Designing a nanobody against a Sporichthya ATP-binding protein

An arginine projects from a strand at the binding site, offering both a positive charge and a long hydrocarbon stem. It belongs to the target, an ATP-binding protein from Sporichthya, or possibly one domain of it. All structures and outcomes here are model predictions, and none has been tested in the laboratory.

Target sequence: MKPRRPAAPRSFVSPFDRPPEVAAEPEVYELGDRVSHDSYGIGTVYALENGAAVTVDFSSGDKRRFTLPCAKLCRL

Starting nanobody: EVQLVESGGGVVQPGGSLRLSCAASGSTSGIKLMAWYRQAPGKQRELVALITSDGTIRSADSVKGRFTISRVNAKDTVYLQMNSLRPEDTALYYCYMLQQRGGRWSDYWGQGTLVTVSS

Computed backbone of the complex, before any changes:
């Protein structure tokens, strides 16, 4: 007799469970983008909040979060 | 590997001038931009000015009209001309270079040159 454990439900959080959003933003950031900030200098996009914000890991120091649009931040 | 060597720091009275220089050596192809940062005691390092390989210049608002970044003859050398110096400009000034080669980004920092503005 083979004992079988109850299978845990496979739950997979899928990106398509979120409502799709299409935005024509000229400043669209992606993870790993190199960016420049007028005060903090050069950094890398570390995290994204679905077009609402970006967190940048600056080469000079700390990670900082910016709500979008951010006029002082641009992609390189 | 790239090395950045700063020079030109020193002690100067308020209202005075200094010119910093930074020379890049080593594997210097693919320079995207060069920059000056500064760090005052107890503060975070901040951008002062940058110049891109195509000649675009950006400067911090606190130094606009007083500091000028420049390149010499498309060399791997940048300068920072600092005029009308103020005590709040006292800081360790770092040269920075952003390099892109074969799709790979690299950051390089100099060791810093000290600027002291005091009466």

Numbering runs sequentially along each chain and follows no antibody scheme. At the start, the target's arginine, Arg34, meets Trp105 and Asp107 in the binder's CDR3 loop, while the binder's Leu33, Tyr96 and Leu98 surround target Ile42. Every mutation is in the binder, and each variant is compared with the parent sequence, the best design up to that point.

1. Do Leu33→Ala, Tyr96→Phe and Leu98→Asp together tend to improve or spoil predicted binding? They tend to improve it. In CDR3, Asp98 still touches target Ile42 and adds a salt bridge to target Arg34, while Phe96 keeps the tyrosine's contacts with target Ile42 and Ser59. Ala33, in CDR1, only grazes that isoleucine, which binder Leu50 now reaches. No single mutation can take the credit, and all three enter the parent sequence.

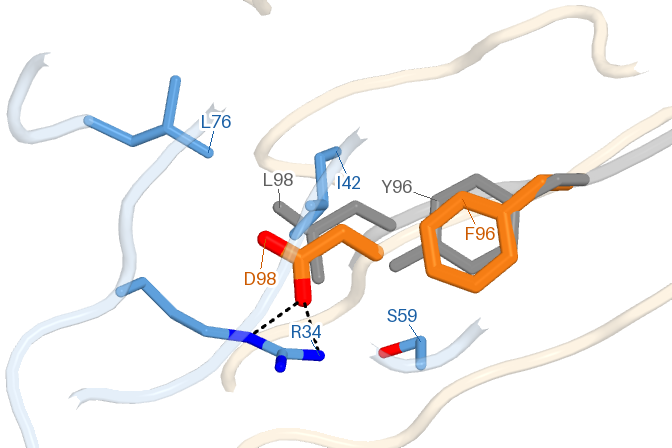
Tyr96→Phe and Leu98→Asp near target Arg34, Ile42 and Ser59, with old side chains gray, new ones orange and target residues blue. In every panel, a dashed line is a polar contact in that particular model; the text counts only contacts that most of the models share.

2. Does predicted binding survive Arg58→His intact? No, it weakens. This CDR2 arginine forms a salt bridge with target Asp38, hydrogen-bonds to the backbone of target Lys72 and rests against target Cys74. Histidine, shorter and mostly uncharged, merely brushes the target's Cys74 and Leu76. The salt bridge between binder Asp61 and target Lys72 also disappears.

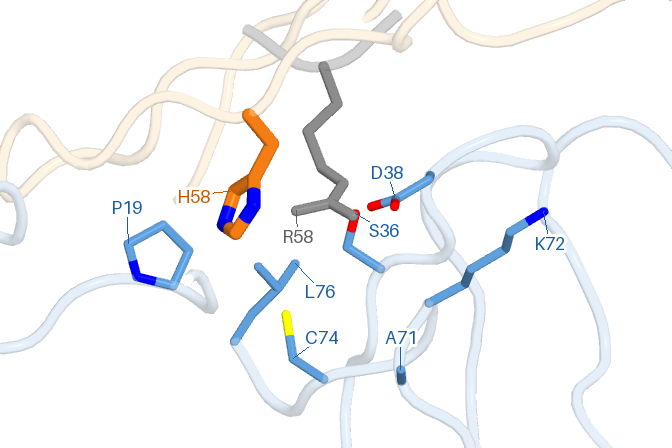
Arg58→His beside target Asp38, Lys72, Cys74 and Leu76.

3. Is predicted binding up, down or flat after Arg58→Glu? Down. Glutamate puts a negative charge next to target Asp38, probably turning attraction into repulsion. In the binder's framework, Tyr37 loses touch with target Gly41, and Gln44 loses its hydrogen bond to target Asp62. Arg58 stays.

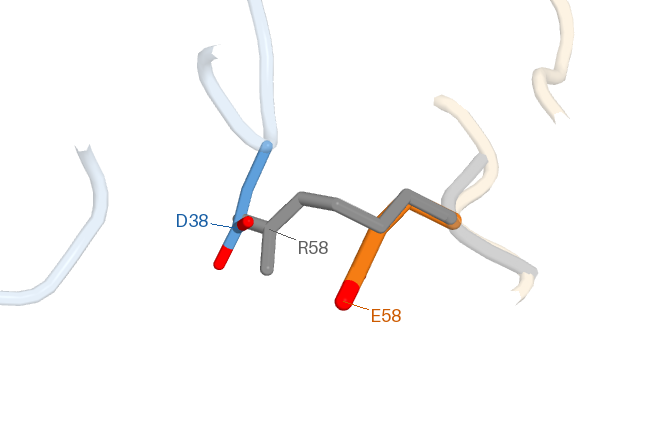
Arg58→Glu beside target Asp38, with the old binder laid onto the new pose.

4. Does the combination of Ser59→Arg, Asp98→Phe and Trp105→Glu help, hurt or make no difference? It is predicted to hurt. Phe98 trades the salt bridge for nonpolar contact with target Arg34 and Leu76. Glu105 touches that arginine, as the tryptophan does, but forms no salt bridge. Binder position 59, in CDR2, only skims target Asp38 with either side chain. This variant alone cannot assign the blame.

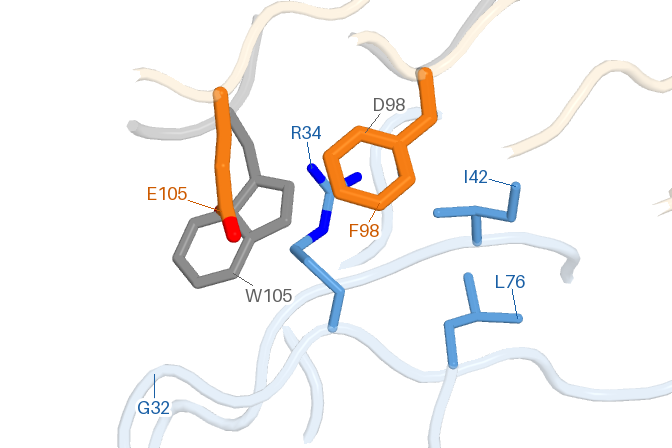
Asp98→Phe and Trp105→Glu near target Arg34, Ile42 and Leu76.

5. Is the variant with Leu50→Arg, Ser59→Asp and Asp98→Leu predicted to be the better binder? No, far worse. In CDR2, Arg50 leaves target Ile42 for the target's Arg75 backbone and Leu76, and Asp59 has no lasting contact. Leu98 lies against target Arg34 and Leu76, without a salt bridge. The pose shifts, and binder Tyr37 loses its hydrogen bond to the backbone of target Ile42.

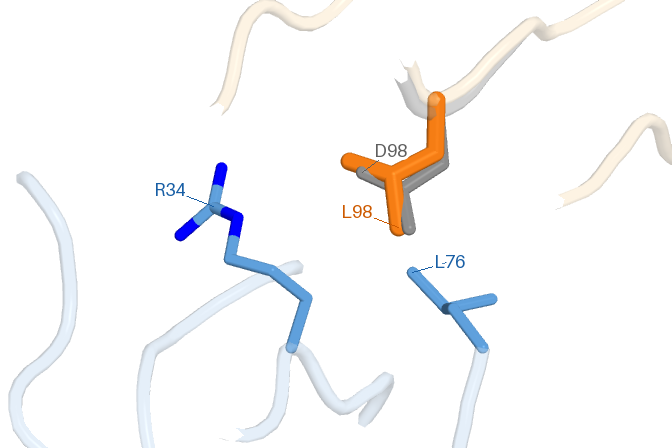
Asp98→Leu near target Arg34 and Leu76, with the old binder laid onto the new pose.

6. What does Asp98→Phe alone tend to do to predicted binding? It improves it. The salt bridge goes, but the ring spans target Arg34, Ile42 and Leu76, and binder Trp105 gains a hydrogen bond to the backbone of target Gly32. Broader nonpolar contact seems to repay the lost charge. The setback in variant 4 therefore points to its other mutations, singly or together. Phe98 joins the parent sequence.

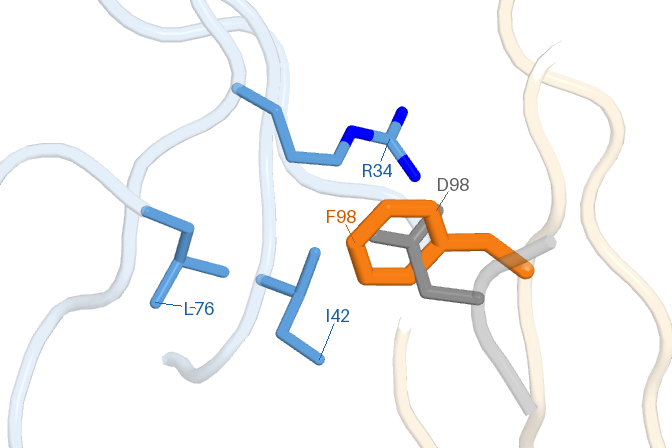
Asp98→Phe among target Arg34, Ile42 and Leu76.

7. Does predicted binding come through Thr52→Asn intact? No, it weakens. Both side chains at this CDR2 position make only glancing contact with target Leu76, so the local contacts explain little. Farther away, binder Asp61 loses its salt bridge to target Lys72.

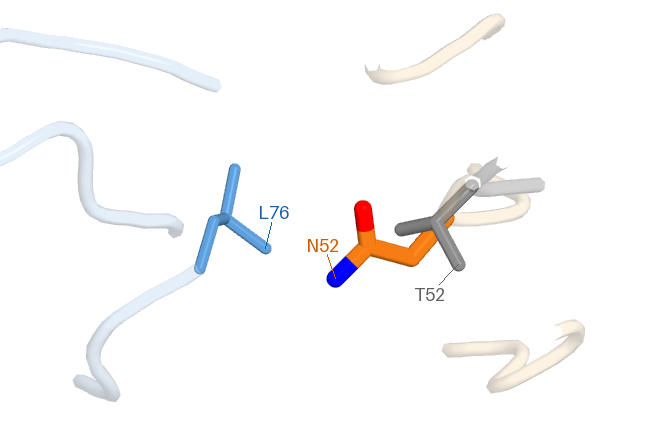
Thr52→Asn beside target Leu76.

8. After Phe96→Gly, is predicted binding up, down or flat? Sharply down. The ring sits against target Ile42 and Ser59, whereas glycine has no side chain to offer them. Binder Leu50 also parts from target Ile42, and binder Phe98 from target Arg34, suggesting that the ring supports its neighbors too.

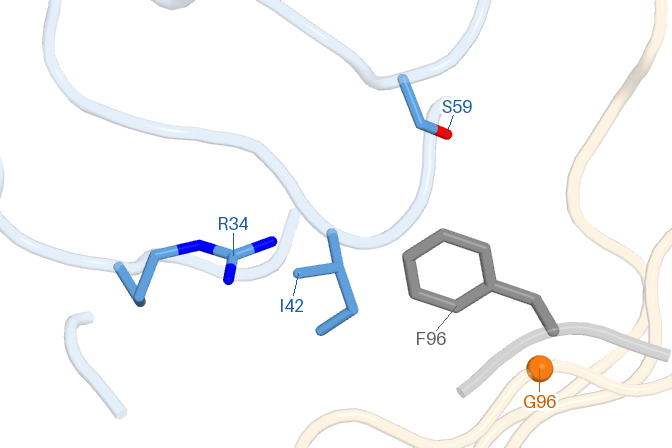
Phe96→Gly near target Arg34, Ile42 and Ser59.

9. How does Asp107→His rate: helpful, harmful or neutral? Very harmful, by prediction. The aspartate makes a salt bridge with target Arg34 and a hydrogen bond with target Ser59. With histidine, the binder cannot be placed reliably, so its new contacts are unknown. Removing the arginine's only acidic partner in this parent sequence is a plausible cause.

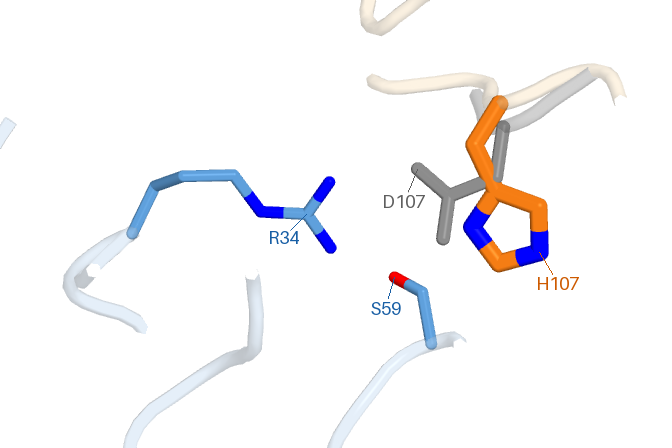
Asp107→His near target Arg34 and Ser59, with the variant laid onto the earlier design's pose.

10. Is the Leu50→Pro variant predicted to bind better? No, much worse. Leucine nestles against target Ile42, which proline scarcely reaches, and the bridge from binder Asp61 to target Lys72 is lost. Proline also lacks a backbone NH and may distort the binder's strand.

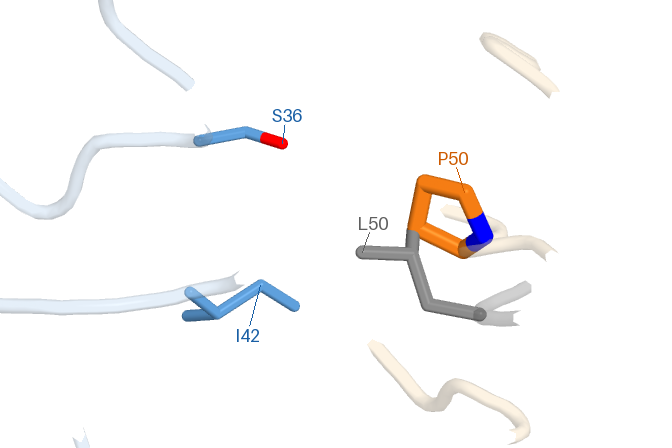
Leu50→Pro near target Ser36 and Ile42.

11. Taken together, do Ser29→Phe, Thr52→Asn and Phe98→Asp tend to improve or spoil predicted binding? They tend to improve it. Asp98 restores the salt bridge to target Arg34, giving up the ring's contacts with target Ile42 and Leu76, and Asn52 now settles against that leucine. Position 29, in CDR1, has no stable target contact before or after. Asn52 alone fares worse, and Phe98 earlier beats Asp98, so context evidently matters, though the source of the gain is unresolved. All three pass into the parent sequence.

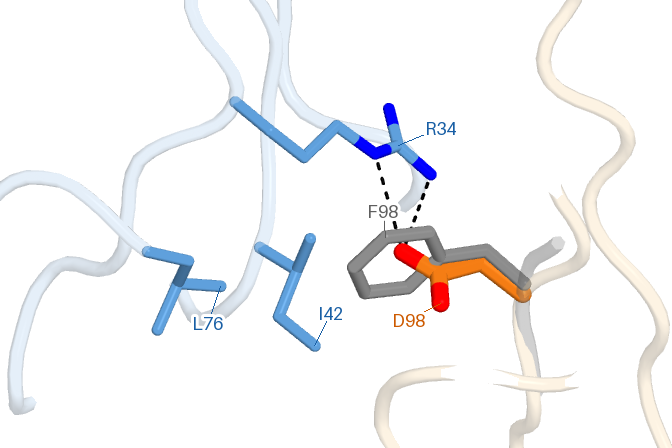
Phe98→Asp near target Arg34, Ile42 and Leu76.

12. Does predicted binding survive Ala33→Leu intact? No, it weakens greatly. Leucine makes fuller contact with target Ile42 than alanine does, yet binder Leu47 loses target Asp38, and binder Asp61 loses target Lys72. The extra bulk may keep the rest of the binder from seating well.

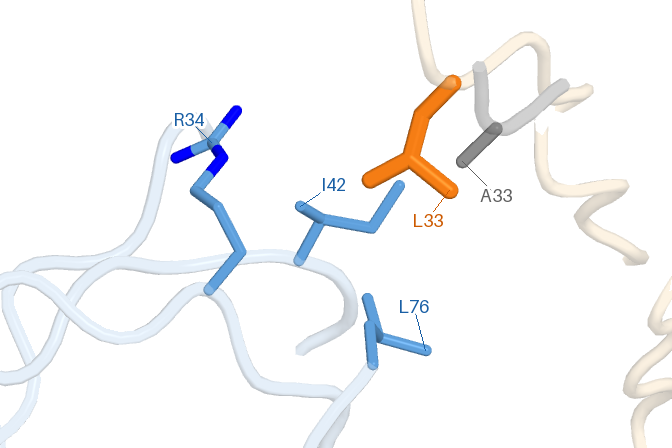
Ala33→Leu near target Arg34, Ile42 and Leu76.

13. Up, down or flat: where does predicted binding go after Arg58→Ser, Phe96→Arg and Asp98→Thr? Far down. These mutations remove salt bridges to target Asp38 and Arg34 and replace the ring beside target Ile42 with a charged side chain. No trustworthy pose emerges, and the three effects cannot be separated.

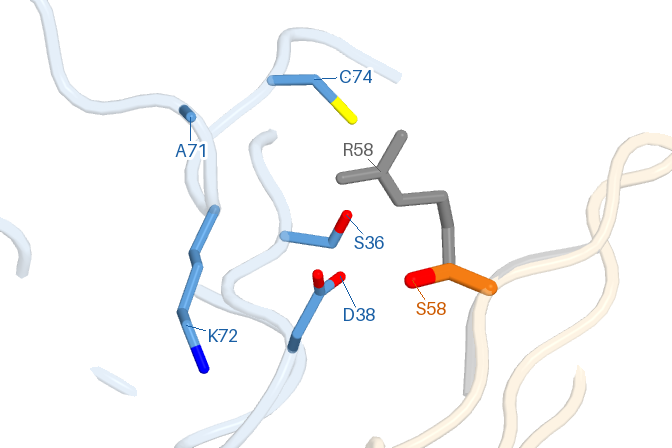
Arg58→Ser near target Asp38, Lys72 and Cys74, with the variant laid onto the earlier design's pose.

14. Are Arg58→Ser, Trp105→Glu and Asp107→Tyr together helpful, harmful or neutral? They are predicted to be very harmful. The binder gives up its salt bridge to target Asp38, along with the tryptophan and one of the aspartates that meet target Arg34. The pose is again uncertain. The new acid at position 105 does not rescue the combination.

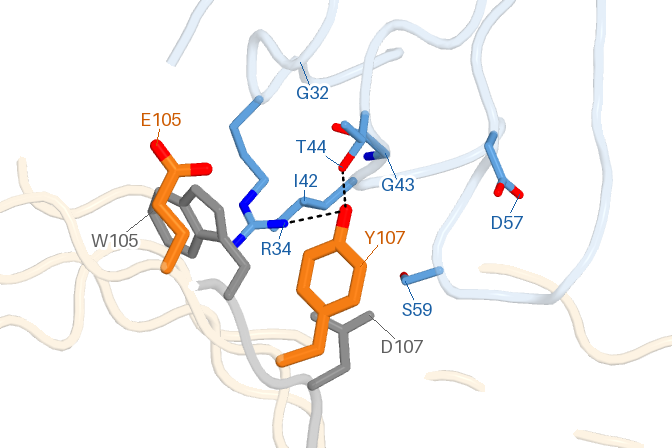
Asp107→Tyr and Trp105→Glu near target Arg34, Ile42 and Ser59.

15. Is the Asp98→Ser variant predicted to be the better binder? No, far worse. Serine hydrogen-bonds to target Arg34, replacing the aspartate's salt bridge and close packing. It supplies neither a charge nor the broad surface of phenylalanine, which probably explains the drop.

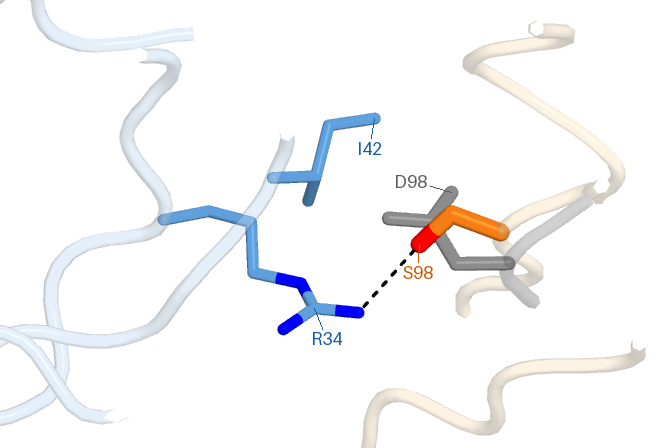
Asp98→Ser near target Arg34 and Ile42.

16. Does Leu50→Asn tend to improve or spoil predicted binding? It tends to spoil it. Asparagine still touches target Ile42 and adds a hydrogen bond to target Ser36. That bond apparently does not repay the cost of putting a polar amide against a hydrophobic side chain. Leu50 stays.

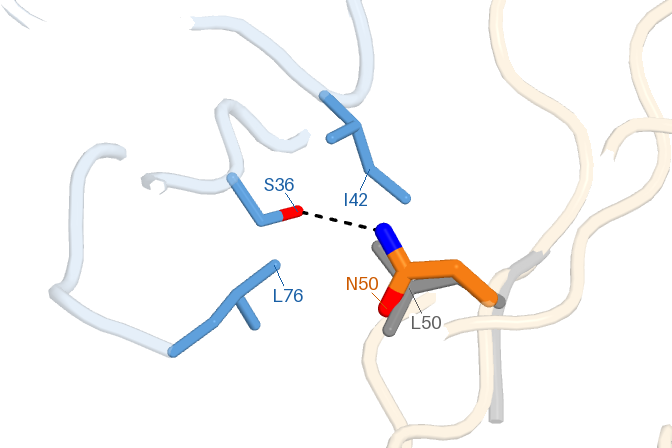
Leu50→Asn near target Ser36, Ile42 and Leu76.

The best design overall is variant 11, which carries Ser29→Phe, Leu33→Ala, Thr52→Asn, Tyr96→Phe and Leu98→Asp. It is predicted to bind far better than the starting nanobody, and its interface is modelled with confidence.

Final nanobody: EVQLVESGGGVVQPGGSLRLSCAASGSTFGIKAMAWYRQAPGKQRELVALINSDGTIRSADSVKGRFTISRVNAKDTVYLQMNSLRPEDTALYYCFMDQQRGGRWSDYWGQGTLVTVSS

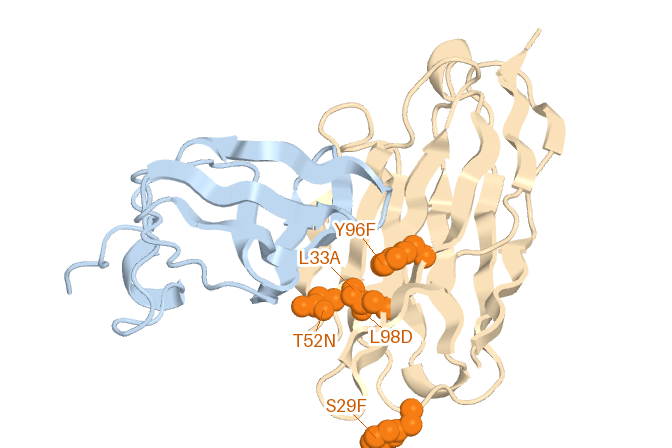
The whole final complex, with the target pale blue, the binder pale orange and side chains that differ from the start as orange spheres.

The predictions favor a binder that surrounds target Arg34 with Asp107, Trp105 and either aspartate or phenylalanine at position 98, depending on context. Around target Ile42 they favor nonpolar side chains, Phe96 and Leu50, with a small alanine at position 33. Target Asp38 is best met by the long, positive Arg58. The binder's framework completes the modelled interface: Tyr37 and Leu47 bond to the target's backbone, Gln44 reaches target Arg64, Asp61 pairs with target Lys72, and Trp109 covers target Ser59 and Ser60.

The predictions disfavor histidine or an acid at binder position 58, loss of Asp107, serine at 98, glycine at 96, leucine at 33, and proline or asparagine at 50. They also warn against judging a mutation by one new contact, since added packing or an extra hydrogen bond can accompany a poorer design.